Mutating a nanobody against a DUF4242 domain-containing protein

The target is a DUF4242 domain-containing protein from the Terrabacteria group.

Target sequence: MPSYLVETFLARGAAGERQAREQRASSAAEALTRAGTRVRFGGSIHLPEDEICFFTFEAPSGREAALVAQRADLEPLRVVEAVSSIETTACLADRKEHPR

Starting nanobody, numbered sequentially along the chain: EVQLVESGGGVVQPGGSLRLSCAASGFTFSTNFMYWYRQAAGIERELIASISSNGRKRYVKSVKGRFTISRDNSENTMYLQMNSLRAEDTGLYYCATTGFDDDGYYSTYHWGQGTLVTVSS

Predicted starting complex, target first:
């Protein structure tokens, strides 16, 4: 599955809120997967200087990534497809399904 | 067609209060996140507050404790109560929401035209 970044606002000192958002993101992805929408939470990247936090998901399209972000109450500002040379848990699972 | 119309701006003295409204149409208001931005002269628009579909509120540091965001899903309207206003709160206030563009990108794509708030001594 492709990877998506969900862009959100997160204050530079809000580590506790980041952790709470990650819990909600993981739970929402699991709930959607149980309901038949394959979505997997991969973690987050906080840019404290810019006050931006990206939440990563593996999803079939940006629509499912936006849906999981809404269900997780992440306050999404933008959803973009991402390609990374740094492996995430969701990325590793997808690579095993689609050998190169 | 998504439409967002801000109202309630005006001229107020420092320490005063204003209540802004954002009337929304053309989408399912009750399921969308709603945002307030402001733009001072010569500065890019900045996010100041957000409210989720289930009422969870967020504020930037400069307005936390002074501003209150709220929504009324039965009236398709979002509000910003602004108290203890300061000169630096002067600017054009926009409501915004996210949506998909023609290319399928999800972003803060929908904006109102803005309502002007002037805080002058």
């Amino acid at each position: 599955m492709p990877s998506y970044l969900v862009e959100t606002f997160l204050a530079r000192g809000a580590a506790g809120e980041r952790q709470a958002r990650e819990q909600r993101a993981s739970s929402a992805a699991e709930a959607l997967t149980r309901a038949g929408t394959r979505v997997r939470f991969g973690g987050s990247i906080h840019l404290p200087e810019d006050e931006i936090c990206f939440f990563t998901f593996e999803a079939p399209s940006g629509r499912e990534a936006a849906l999981v972000a809404q269900r997780a109450d992440l306050e999404p500002l933008r959803v973009v497809e991402a390609v990374s040379s740094i492996e995430t848990t969701a990325c590793l699972a997808d690579r095993k399904e689609h050998p190169r | 067609e998504v439409q967002l119309v801000e109202s309630g701006g005006g001229v107020v003295q420092p320490g005063g209060s204003l209540r802004l409204s954002c009337a929304a149409s053309g989408f399912t208001f009750s399921t969308n996140f709603m945002y307030w931005y402001r733009q001072a002269a010569g500065i890019e628009r900045e996010l100041i507050a957000s409210i989720s579909s289930n009422g969870r509120k967020r504020y930037v540091k400069s307005v936390k404790g002074r501003f209150t965001i709220s929504r009324d899903n039965s009236e398709n309207t979002m509000y910003l109560q602004m108290n203890s206003l300061r000169a630096e709160d002067t600017g054009l206030y926009y409501c915004a929401t996210t949506g998909f563009d023609d290319d399928g990108y999800y972003s803060t794509y929908h904006w109102g035209q803005g309502t002007l708030v002037t805080v002058s001594s």

Every structure and every change in binding described here comes from prediction, not measurement.

1. What happens when Y106S puts a small serine in the nanobody's CDR3 loop? The design is predicted to bind far worse. Tyr106 lies against the target's Ala66, Pro76 and Val79, hydrogen-bonds to its Gln70, and pairs backbone to backbone with Val79. With serine, the model finds no convincing placement for the binder. Serine can still form backbone bonds, so the loss probably reflects the missing ring and its reach. The starting design remains the current lead.

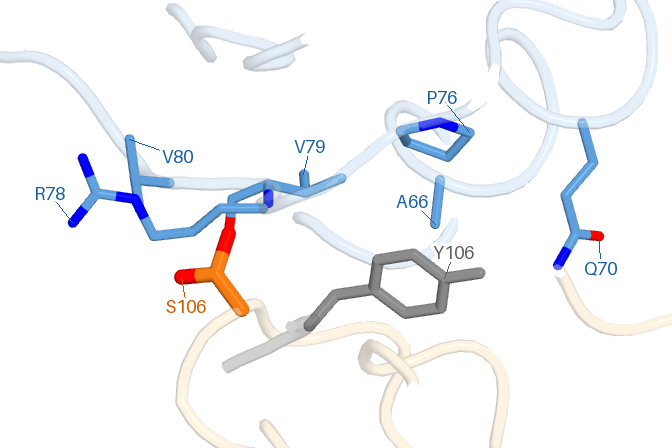
Y106S, with the old side chain in gray, the new one in orange, and target residues including Ala66, Gln70, Pro76 and Val79 in blue. Here and below, any dashes link polar atoms that lie close in one sampled model; the description keeps to bonds found in a majority of the models.

2. What about enlarging one CDR2 residue and trimming another, with S52F and R58A? The pair is predicted to be very damaging and is dropped. The binder's Ser52 hydrogen-bonds to the target's Asp73, while its Arg58 forms salt bridges with the target's Glu17 and Glu75, despite lying near target Arg21 and Arg24. No reliable complex emerges after the change. Phenylalanine cannot supply that hydrogen bond and alanine has no charge, so either could be responsible.

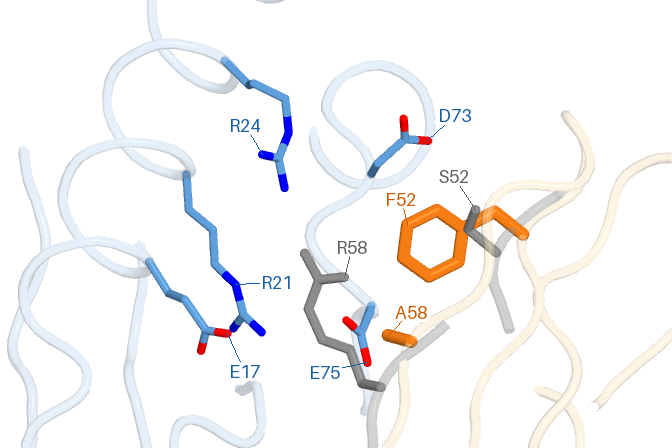
S52F and R58A, shown with target residues Glu17, Arg21, Arg24, Asp73 and Glu75.

3. How does a long, positively charged side chain fare in CDR3, with Y106K? By the model, this design is much less likely to bind, and its position on the target is uncertain. Lysine has length, but lacks the flat face that tyrosine lays against the target's Ala66, Pro76 and Val79. Its charge may also sit poorly on that nonpolar patch. The current lead is unchanged.

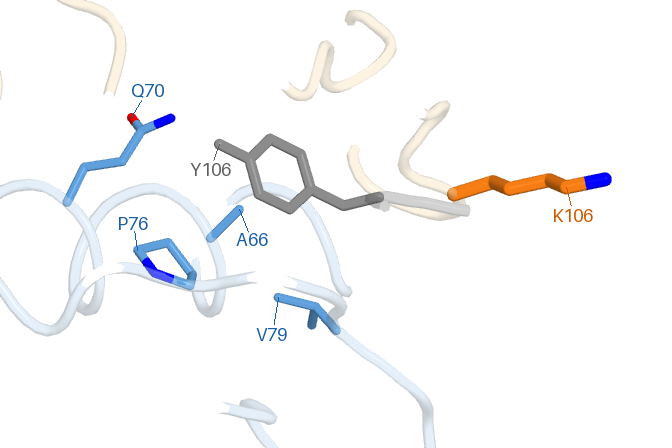
Y106K laid onto the earlier design's pose, beside target residues Ala66, Gln70, Pro76 and Val79.

4. Suppose CDR2 gains a ring through S50Y while CDR3 loses one through F100Q: what follows? This is predicted to impair binding severely, and neither mutation is kept. In the current lead, Ser50 hydrogen-bonds to the target's Glu75 and Phe100 rests against the target's Arg63. The new design has no trustworthy pose. Tyrosine may crowd the glutamate, or glutamine may cover the arginine less well, but the two effects cannot be separated.

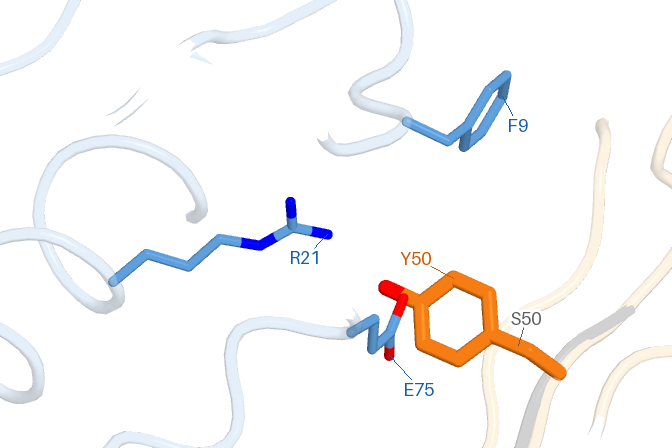
S50Y laid onto the earlier design's pose, with target residues Phe9, Arg21 and Glu75.

5. What do the neighbouring CDR3 mutations Y106M and S107Q do? The nanobody is predicted to bind far more weakly, so both are discarded. Ser107 lies against the target's Arg78, next to the patch that the binder's Tyr106 covers, and the model cannot place their replacements with confidence. Methionine is hydrophobic but has neither tyrosine's ring nor its hydroxyl. That could explain the result, though the longer glutamine may contribute.

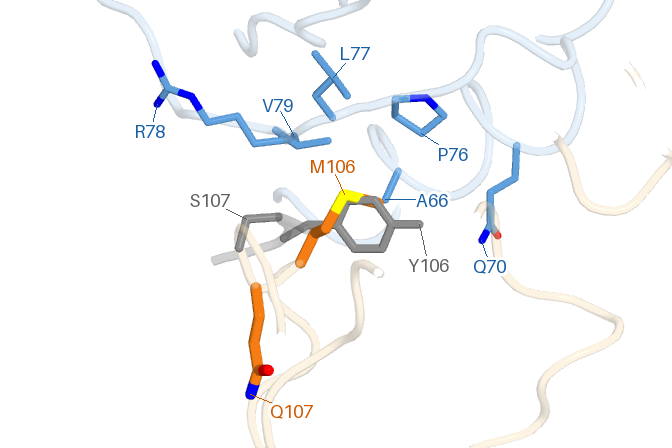
Y106M and S107Q, with target residues Ala66, Gln70 and Pro76 through Val79.

6. And if CDR1 receives an acid and an aromatic ring, through T31D and N32Y? This design is predicted to bind better. Neither original residue has a consistent contact, and Asp31 and Tyr32 only graze Gln70 on a target helix, but the whole pose shifts. The backbone of the binder's Phe33 gains a hydrogen bond to target Gln70, while the binder's Ser50 and Arg58 settle against target Glu75 and Phe9, respectively. In exchange, framework Leu47 leaves target Phe9, binder Ser52 loses its bond to target Asp73, and Arg58 loses its salt bridge to target Glu17. The benefit may come from this reseating, and neither mutation can take sole credit. Both are carried forward in the current lead.

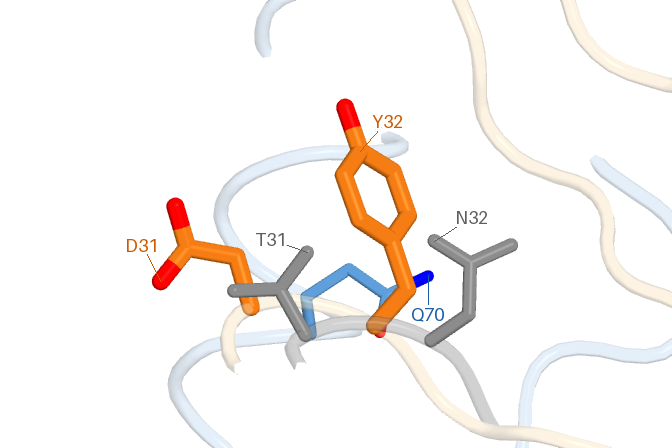
T31D and N32Y, shown with the target's Gln70.

7. What comes of F33T, a smaller and more polar residue in CDR1? It is predicted to be highly damaging and is not kept. Besides its backbone bond to the target's Gln70, Phe33 covers a target loop at Asp73, Glu75 and Pro76. With threonine, no dependable binding arrangement appears. A short, branched side chain probably cannot span the surface that the ring does.

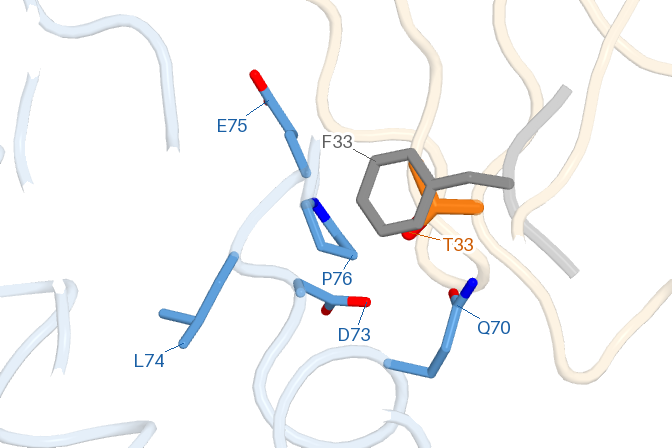
F33T, with target residues Gln70 and Asp73 through Pro76.

8. How much does one polar-for-polar exchange in CDR2, S52N, matter? The design is predicted to bind much worse, and serine stays. In the current lead, Ser52 only brushes the target's Asp73, yet asparagine leaves the binder's placement unresolved. So light a contact does not explain so large a loss, although there may be little room for a bigger side chain.

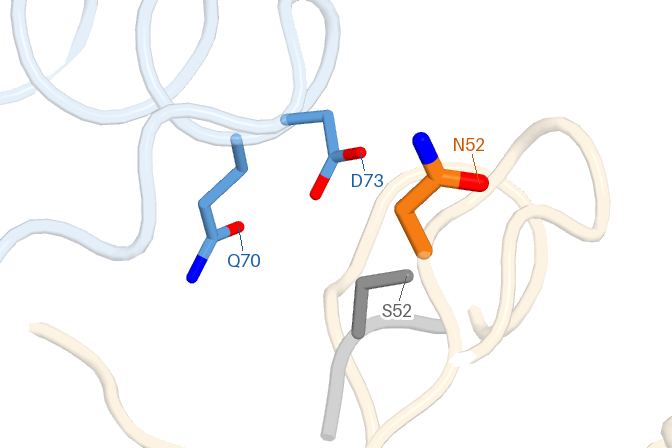
S52N, shown with target residues Gln70 and Asp73.

9. What is the effect of S50R in CDR2 together with D102E in CDR3? The model makes this design far less likely to bind, and the current lead stands. The binder's Ser50 both touches and hydrogen-bonds to the target's Glu75, whereas its Asp102 scarcely reaches the target's Arg63. On paper each new residue faces an opposite charge, but no credible complex results. Arginine may be too long for a space that fits serine, though D102E is not tested alone.

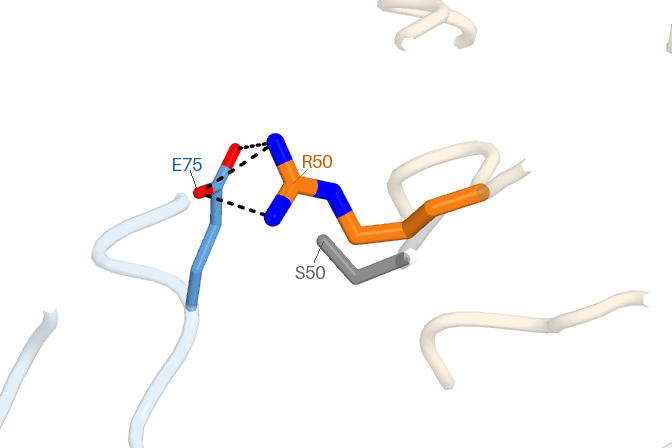
S50R, shown with the target's Glu75.

10. What if R58E reverses a charge in CDR2? The mutation is predicted to impair binding greatly and is set aside. Arg58 lies against the target's Phe9 and forms a salt bridge with the target's Glu75. Glutamate would turn that attraction into repulsion, a plausible reason why the model no longer settles on a pose.

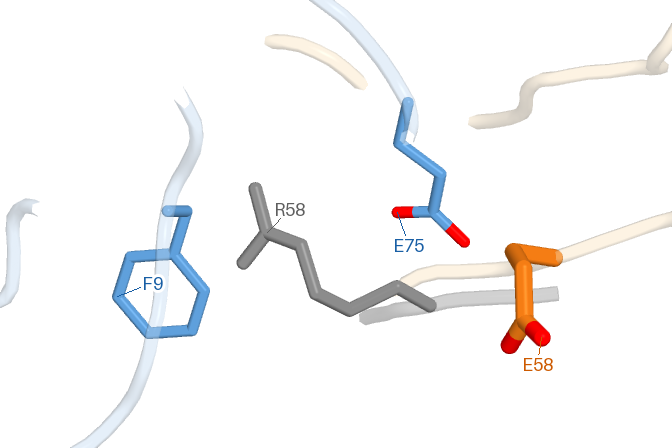
R58E, with target residues Phe9 and Glu75.

11. How does an uncharged ring do at the same position, with R58Y? It is predicted to bind much more weakly than the current lead, again without a reliable placement. Tyrosine could in principle lie against the target's Phe9 and would not repel Glu75, but it cannot form a salt bridge. The two single mutations together suggest that arginine's positive charge is itself valuable. The binder keeps Arg58.

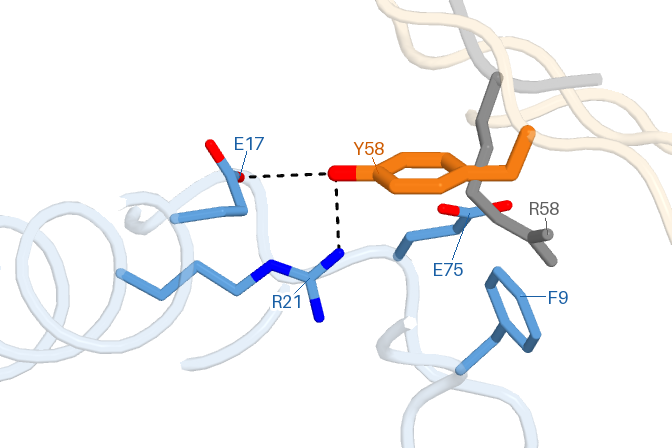
R58Y, with target residues Phe9, Glu17, Arg21 and Glu75.

12. Where does combining F33M in CDR1 with S50Y in CDR2 take us? The combination is predicted to be severely damaging and is dropped. The binder's Phe33 and Ser50 both meet the target loop around Glu75, and the contacts of their replacements cannot be trusted. The result fits a need for a ring at 33 and a small residue at 50. Position 50 has only changed alongside other positions, however, so its preference is less certain.

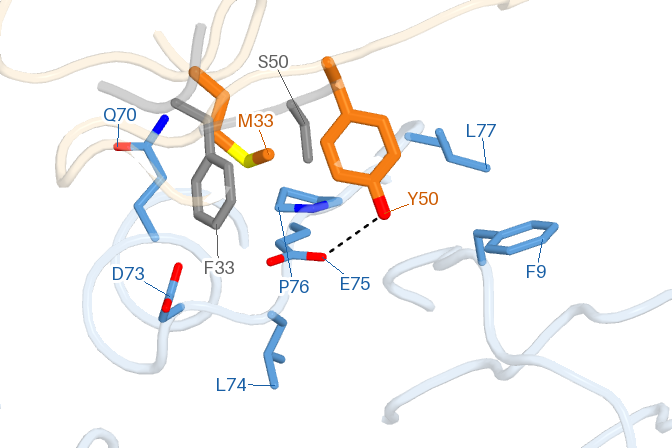
F33M and S50Y, with target residues Phe9, Gln70 and Asp73 through Leu77.

13. What about two modest polar exchanges, S53T in CDR2 and T98N in CDR3? They are predicted to be advantageous. Position 53 merely trades a faint contact with the target's Asp73 for one with its Gln70. The binder's Thr98 only skims target Gln70 and Pro76, whereas Asn98 hydrogen-bonds to the backbone of Pro76. An amide reaches farther than threonine's hydroxyl and can donate to a backbone carbonyl. This bond is a plausible source of the gain, although neither mutation is tested alone. The design becomes the current lead.

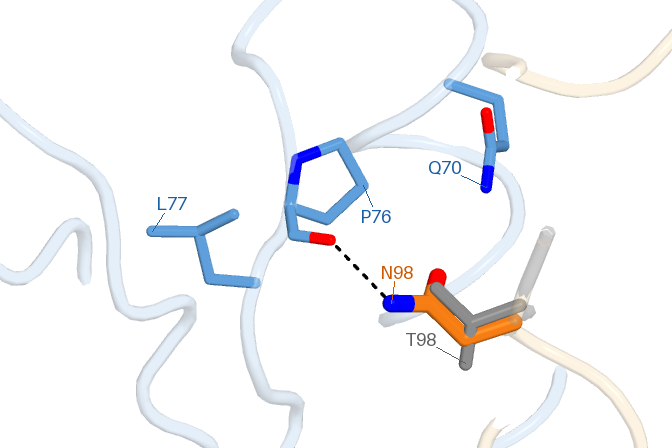
T98N, with target residues Gln70, Pro76 and Leu77.

14. What does Y106S do in CDR3 of the current lead? Here it is predicted to improve binding, and it is carried forward. By this stage Tyr106 lies against the target's Gly62 and Val79, without the hydrogen bonds it makes in the starting design. Ser106 instead touches target Val80. In the resulting complex, the binder's Tyr105 and Ser107 pair backbone to backbone with the target's Glu81 and Val79, respectively. The earlier mutations seem to have made the ring dispensable, and a small residue may let CDR3 lie along the target strand. The same mutation can thus have opposite predicted effects in different backgrounds.

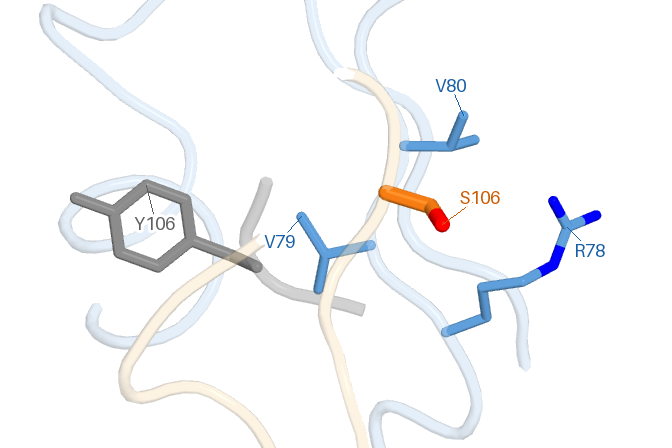
Y106S, with the old binder laid onto the new pose, beside target residues Arg78, Val79 and Val80.

15. What happens when D31Q and Y32N place two amides in CDR1? The design is predicted to bind far worse, and neither mutation is kept. In the current lead, Tyr32 rests against the target's Gln70, which the binder's Asp31 only just reaches. After the change, the model has no firm position for the nanobody. Losing the ring may remove support against the helix, though the lost negative charge could matter too.

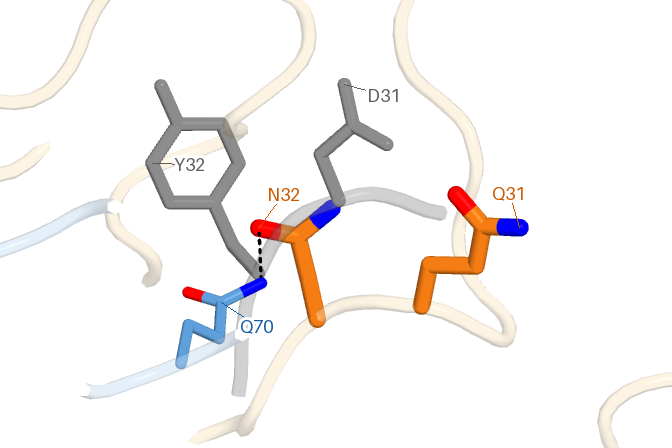
D31Q and Y32N, shown with the target's Gln70.

16. And if bulk is redistributed within CDR1, through Y32W and F33I? By the model, this design is much less likely to bind, so the current lead is retained. The binder's Tyr32 and Phe33 both touch the target's Gln70, and Phe33 extends over target Asp73, Glu75 and Pro76. Their replacements yield no convincing complex. Tryptophan may be too large, or isoleucine may lack the flat face needed, as every design that removes the ring at 33 fares badly.

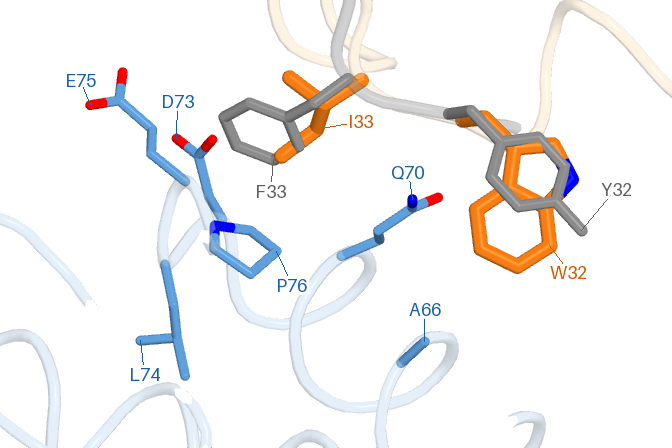
Y32W and F33I, with target residues Ala66, Gln70 and Asp73 through Pro76.

The best overall is design 14, which carries T31D, N32Y, S53T, T98N and Y106S. It is predicted to bind far more tightly than the starting nanobody, and its interface is modelled with confidence.

Final sequence: EVQLVESGGGVVQPGGSLRLSCAASGFTFSDYFMYWYRQAAGIERELIASISTNGRKRYVKSVKGRFTISRDNSENTMYLQMNSLRAEDTGLYYCATNGFDDDGYSSTYHWGQGTLVTVSS

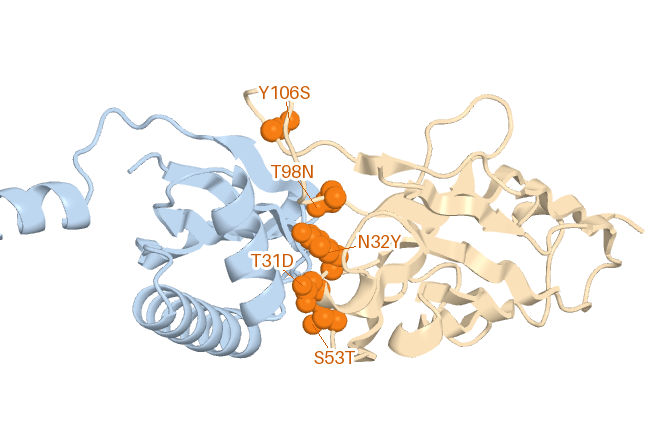
The final complex, with the target in pale blue, the binder in pale orange, and the side chains that differ from the start as orange spheres.

What, then, does this target want from a binder? Around its Gln70 and the loop from Asp73 to Pro76, the predictions favor aromatic cover, from the binder's Phe33 and probably Tyr32. For that loop's acids they favor small hydroxyl groups paired with arginines: binder Ser50 and Arg58 for target Glu75, and binder Ser52 and Arg56 for target Asp73.

They also favor hydrogen bonds to the target's exposed backbone. The binder's Tyr35 and Asn98 bond to target Pro76, and its Tyr109, Ser107 and Tyr105 follow the target strand at Leu77, Val79 and Glu81. Of these positions, 35, 105 and 109, like 56, are never mutated, so their roles rest on modelled contacts alone.

The predictions argue against removing the binder's ring at 33, giving up the positive charge at 58, or enlarging the serine at 52 and probably the one at 50. At 106 the preference depends on context: tyrosine in the starting pose, and serine once the other four mutations are in place.